# Replacements in a minibinder against a Kocuria phosphopantetheinyl transferase superfamily protein

The target was a 4'-phosphopantetheinyl transferase superfamily protein from Kocuria, or possibly one domain of it.

Target sequence: MGAVGVVALCAEGQVGIDIEAAGSAAFVGFDDVALHPAEHCTTDEERTRLWVRKEAILKAHGTGLVTDPRELRLDDDGTVLEGPPATVIDLDMGPGWTCAVAVTPPGPIKTVLV

Starting minibinder: MIRLRGRTWELEIDLERERVSLNGEVLDRTPARVRFTRRRRGRRRRFAPAAKVPDVPPGTVRVYKIE

This is the structural model for those sequences.
């Protein structure tokens, strides 16, 4: 038995966070359910990074509506080009993990890993 | 059960039940979409809650890793 979690805490705004094992979001059919039509991924690691960023963003916005991840379009740095606005930052959680935290409204944030 | 504490708050995290409580009140957490990455062959379960608490400086997000 083993469990890995991350917890994001803030005083203001809305925050979401997500973590996955590296490469683990990829499966047959991933692109059809997760990618905006203008997004492309080549590797399982790219698919997982995009997924984790989108989950963090959707969790940060999640108080009103279920949003289809295909409506989000991100650039390579995680900037939201289309869809609900947010700032997303990748977090280094050690080998084998892909993690991101997002805040709404978008703006500068400082992350402190405890 | 994992507990995190500030001066005025306590967050309880039950990884097996995927439940988080702030000061004894269970936080509502609705998935935005269907999960695709659940695994059973010895892979670790993943849990990623977020909460608002008063002891975090403005503009800061505190992040805890729990293993």

All structures and outcomes here came from computational prediction, with nothing measured in the laboratory.

## Contacts in the binder's loops and strands

Trial 1 made two replacements in the starting binder, which served as the template: phenylalanine 36 to tyrosine and valine 56 to methionine. Phe36 had rested on target Phe27 and Val33, and Val56 on target Leu9 and Cys10. The pair was predicted to be tolerated, without a gain, so the template stayed. Met56 additionally reached target Ala11, while Tyr36 made no stable contact; gains and losses may have cancelled.

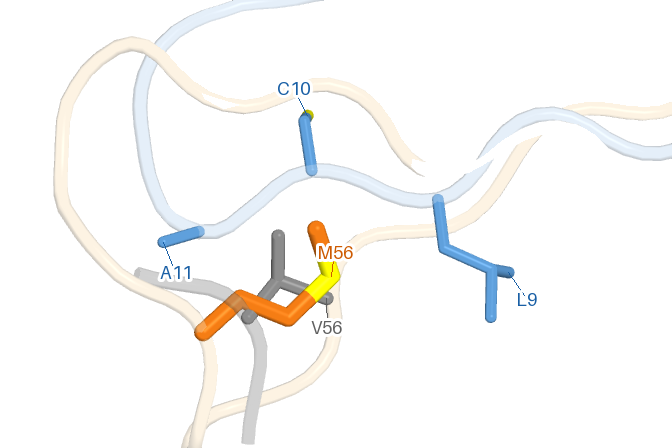
Valine 56 to methionine beside target Leu9, Cys10 and Ala11, with the old side chain gray, the new one orange and target residues blue. Dashes in these pictures mark polar contacts in a single prediction; the text counts only contacts that most of the models share.

Trial 2 changed arginine 46 to glutamate, valine 63 to methionine and glutamate 67 to leucine. Arg46 had lain against target Ile19 and Trp97, Val63 against Ile17, Leu91 and Leu113, and Glu67 had only grazed Ala3. The variant ranked worse and could not be placed reliably on the target. Glu46 may have been repelled by the target's Asp18 and Glu20, but no replacement was isolated.

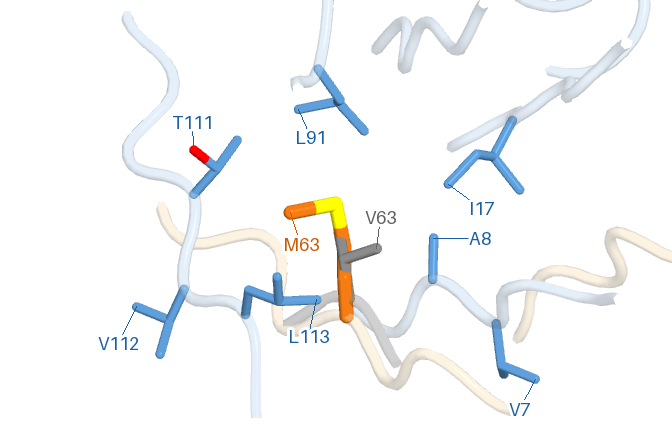
Valine 63 to methionine among target Ile17, Leu91 and Leu113.

## Side chains along the paired strands

Trial 3 combined threonine 37 to isoleucine with alanine 48 to leucine. Thr37 had no lasting target contact, whereas Ala48 touched target Ile17. Computed binding went down sharply, and the complex became uncertain. Crowding by Leu48 was a plausible cause, although Ile37 could have contributed.

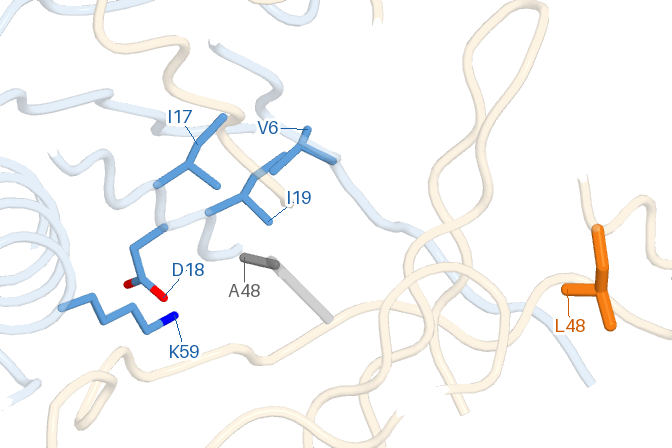
Alanine 48 to leucine near target Ile17 and Ile19, overlaid on the template's pose.

Trial 4 changed only lysine 52 to proline, at a strand position in contact with target Cys10. This was predicted to be severely damaging, with no dependable binding arrangement. Proline lacks an amide hydrogen and restricts the backbone, so it probably disturbed the hydrogen bonds that neighbouring binder Ala51 and Val53 made with target Cys10.

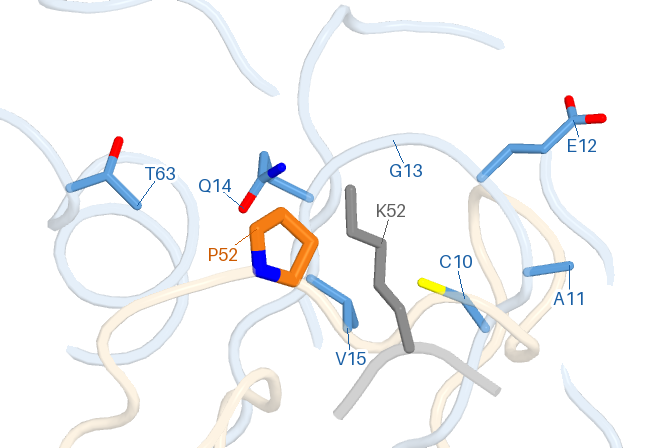
Lysine 52 to proline beside target Cys10 to Val15, overlaid on the template's pose.

Trial 5 returned to the methyl group facing target Ile17, changing alanine 48 to arginine. The design was far inferior by the score, and its position on the target was unresolved. This single replacement suggested that the site could not accommodate a long, charged side chain.

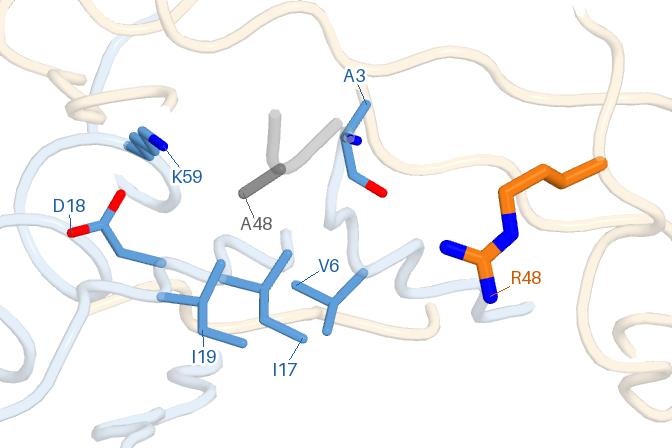
Alanine 48 to arginine near target Ile17, Asp18 and Ile19, overlaid on the template's pose.

In trial 6 the replacements were isoleucine 13 to valine and lysine 65 to glutamate. Ile13 had brushed target Val7, while Lys65 lay against target Met93 and hydrogen-bonded to its backbone. The result ranked worse, without a trustworthy complex. Glutamate cannot donate a side-chain hydrogen bond as lysine does, a possible explanation, though Val13 was not tested separately.

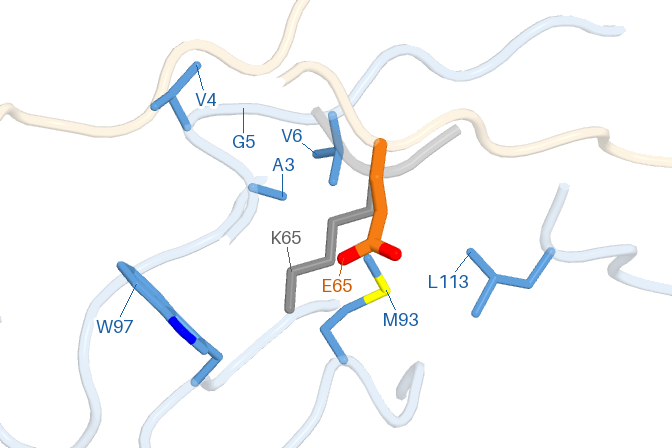
Lysine 65 to glutamate near target Val4, Met93 and Trp97.

Trial 7 changed alanine 50 to leucine, where the alanine had nestled against target Ala8 and Val15. Computed binding fell steeply, and no convincing arrangement emerged. Leucine suits hydrophobic surroundings, so its size was the likelier problem.

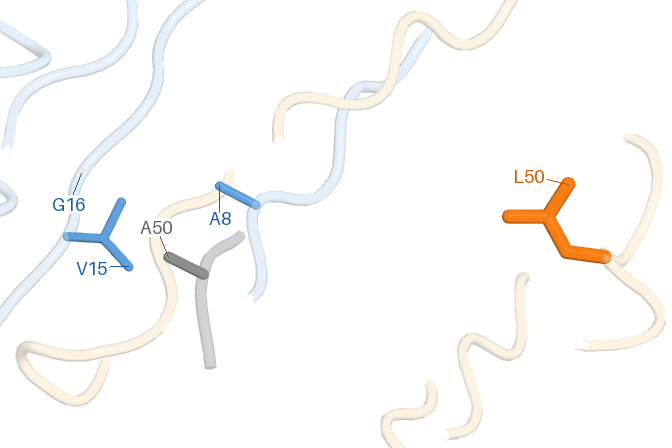
Alanine 50 to leucine beside target Ala8, Val15 and Gly16, overlaid on the template's pose.

Trial 8 paired alanine 48 to isoleucine with valine 56 to lysine, altering the contacts with target Ile17 and with Leu9 and Cys10, respectively. It ranked far worse and yielded no reliable complex. Lys56 may have shared the blame, but leucine, arginine and isoleucine at position 48 had all accompanied large losses, pointing to a lack of room.

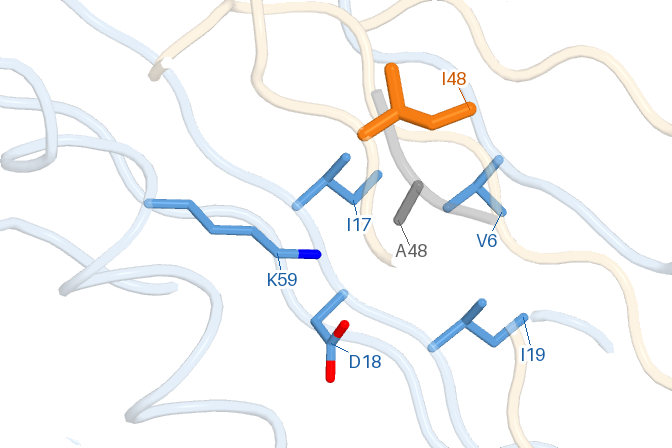
Alanine 48 to isoleucine near target Val6, Ile17 and Ile19, overlaid on the template's pose.

Trial 9 introduced alanine 51 to leucine, arginine 62 to valine and valine 63 to glutamate. Ala51 had paired with the backbone of target Ala8 and Cys10, Arg62 had paired with Leu9 and touched Val114, and Val63 had faced Ile17, Leu91 and Leu113. The combination was predicted to be highly damaging, leaving the binder's placement in doubt. Burying Glu63 among hydrophobic residues would be costly, but the effects could not be separated.

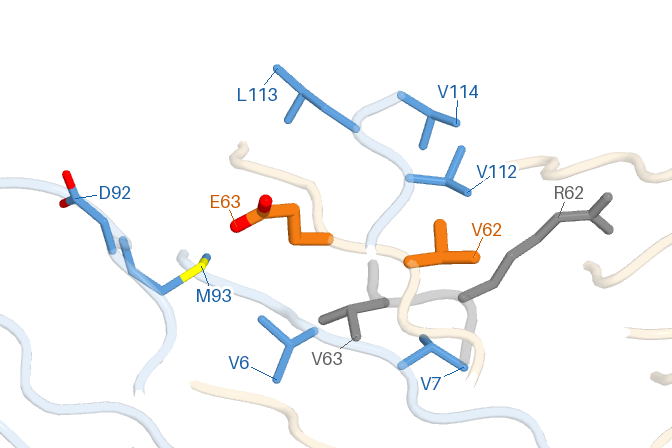
Valine 63 to glutamate and arginine 62 to valine near target Val112, Leu113 and Val114.

Trial 10 changed arginine 39 to phenylalanine and valine 61 to tyrosine. Arg39 had scarcely reached target Ser24, whereas Val61 sat against Ala8 and Val15 and paired with the backbone of Lys110 and Val112. The variant was much inferior by the score and lacked a credible pose. The tyrosine ring may have been too bulky, though Phe39 was not excluded.

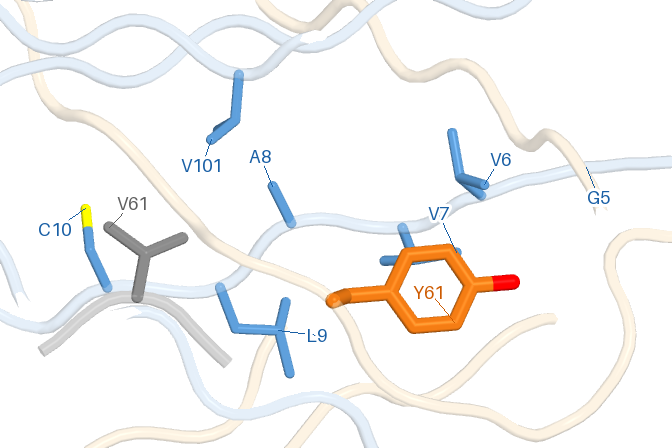
Valine 61 to tyrosine near target Ala8, Cys10 and Val101, overlaid on the template's pose.

## The strand running from target Val4 to Cys10

Trial 11, still on the starting template, changed arginine 45 to tyrosine and lysine 52 to arginine. Arg45 had paired with the backbone of target Val4, and Lys52 had touched Cys10. The design ranked better and became the template. Tyr45 added backbone pairing with target Gly2, and Arg52 extended to Glu12. Binder Arg46 gained a hydrogen bond to the backbone of target Ile19 but left Trp97. Longer strand pairing or the positive charge near Glu12 could have helped.

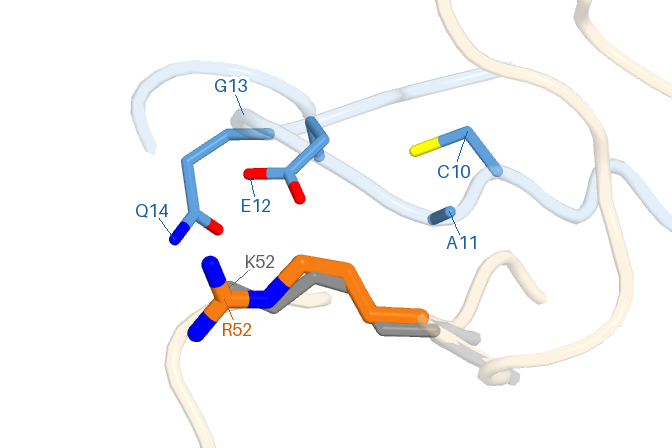
Lysine 52 to arginine beside target Cys10, Ala11 and Glu12.

Trial 12 comprised arginine 46 to lysine, arginine 52 to isoleucine and arginine 62 to tyrosine. Arg46 had bonded to target Ile19 and formed a salt bridge with Glu20, Arg52 had touched Cys10 and Glu12, and Arg62 had rested on Val114. Computed binding was essentially unchanged, and the template was retained. Lys46 formed salt bridges with both target Asp18 and Glu20 but lost the bond to Ile19, while Ile52 added Ala11 and Tyr62 added Val112. These sites apparently accepted some variety, although the extra contacts brought no net benefit.

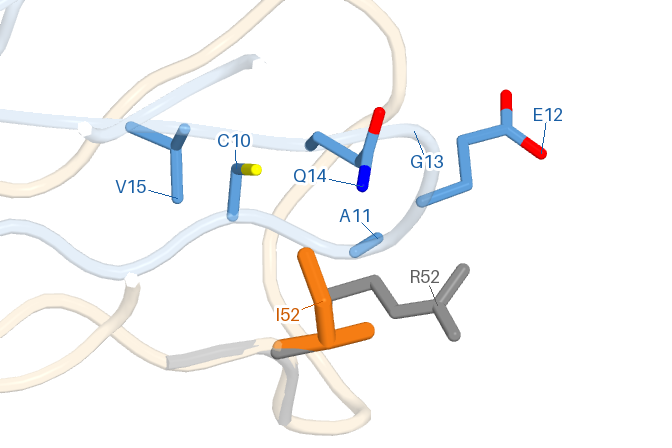
Arginine 52 to isoleucine beside target Cys10, Ala11 and Glu12.

Trial 13 joined alanine 51 to lysine with arginine 62 to tyrosine. Ala51 had paired with target Ala8 and Cys10, and Arg62 with Leu9, its side chain meeting Val114. The variant ranked far worse, with no reliable placement. Since Tyr62 had been tolerated in trial 12, suspicion fell on Lys51. Both larger residues tried at position 51 had come with heavy losses, though neither was tested alone.

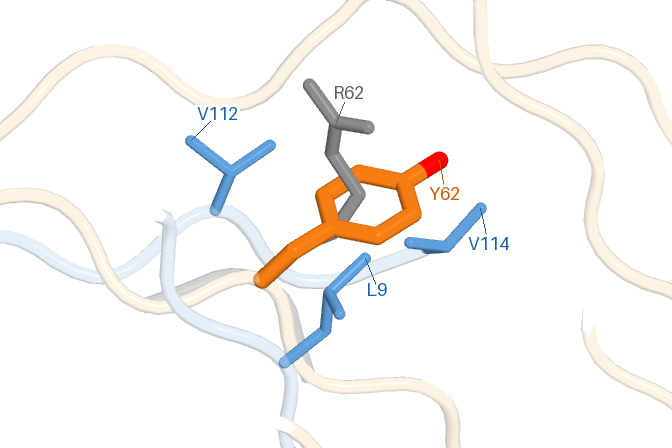
Arginine 62 to tyrosine beside target Leu9, Val112 and Val114.

Trial 14 changed proline 49 to valine. The proline had touched target Val7 and hydrogen-bonded to the backbone of Ala8. The replacement was predicted to be advantageous and was carried forward. Val49 kept both contacts and added backbone pairing with target Val6, although some packing elsewhere was lost. Valine favors strands and supplies the amide hydrogen that proline lacks, so it probably filled a gap in the shared sheet.

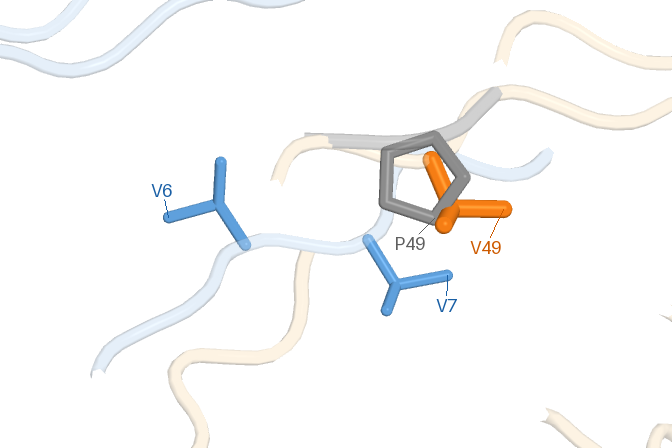
Proline 49 to valine beside target Val6 and Val7.

## The target's loops and hydrophobic face

Trial 15 changed valine 34 to alanine and arginine 52 to asparagine. Val34 had no persistent target contact; in this template, Arg52 touched target Glu12 and bonded to the backbone of Gly13. Computed binding went up, and both replacements entered the template. Asn52 hydrogen-bonded to the backbone of target Cys10 and Gly13, while Ala34 still made no stable contact. The short amide may have suited this loop, but contacts also shifted elsewhere, with binder Arg44 meeting target Trp97 and binder Arg43 bonding to Ser24.

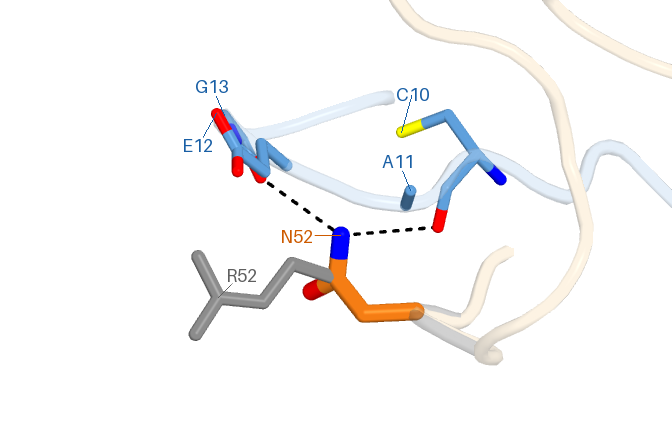
Arginine 52 to asparagine beside target Cys10, Glu12 and Gly13.

Trial 16 made the replacements arginine 44 to methionine, arginine 46 to lysine and valine 63 to isoleucine. Arg44 had lain on target Trp97, Arg46 had engaged Val4, Ile19, Glu20 and Trp97, and Val63 had touched Leu91 and Leu113. The variant was superior by the score and was adopted. Ile63 additionally reached target Ala8 and Val101, and Lys46 preserved the bonds to Ile19 and Glu20. Met44 only skimmed target Ala3, while binder Tyr45 took up the contact with Trp97. Fuller hydrophobic packing by Ile63 was a plausible, but not isolated, cause.

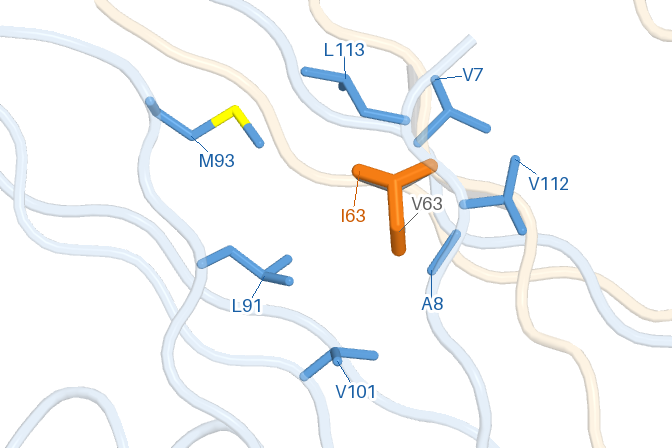
Valine 63 to isoleucine among target Ala8, Leu91, Val101 and Leu113.

## The interface as a whole

The design from trial 16 was the best overall, ranking far better than the start with a confidently predicted interface. It carried Ala34, Met44, Tyr45, Lys46, Val49, Asn52 and Ile63.

Final sequence: MIRLRGRTWELEIDLERERVSLNGEVLDRTPARARFTRRRRGRMYKFAVAANVPDVPPGTVRIYKIE

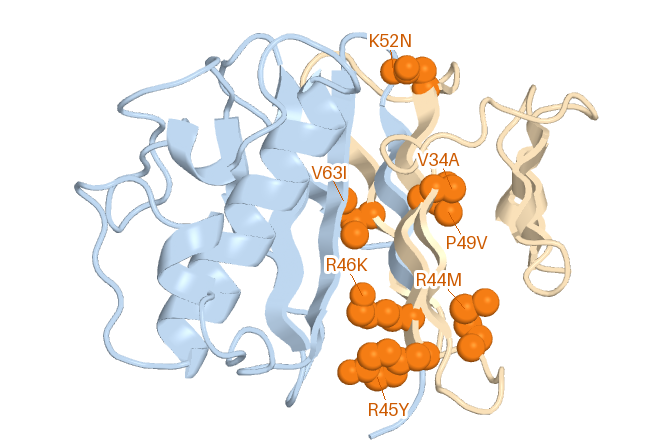
The final complex, with the target pale blue, the binder pale orange and side chains differing from the start as orange spheres.

The predictions favored a binder that completed the target's sheet. Binder residues 45 to 53 paired with target Val4 to Cys10, while residues 59 to 66 paired with target Gly5 to Leu9 and Lys110 to Val114. Proline was disfavored at both 49 and 52, where valine and a hydrogen-bonding asparagine, respectively, served in the best design.

Among binder side chains, the predictions favored alanine at 48 and 50, and probably at 51. Less firmly, because those replacements came in groups, they favored compact valine at 61, branched hydrophobic isoleucine at 63, an aromatic residue at 45 near target Trp97, a positive residue at 46 near target Glu20, and lysine at 65 near target Met93. Positions 56 and 62 allowed some variation. The features to avoid were interrupted backbone pairing, added bulk at the tight alanine sites and, more tentatively, a large ring at 61 or glutamate at 46, 63 or 65.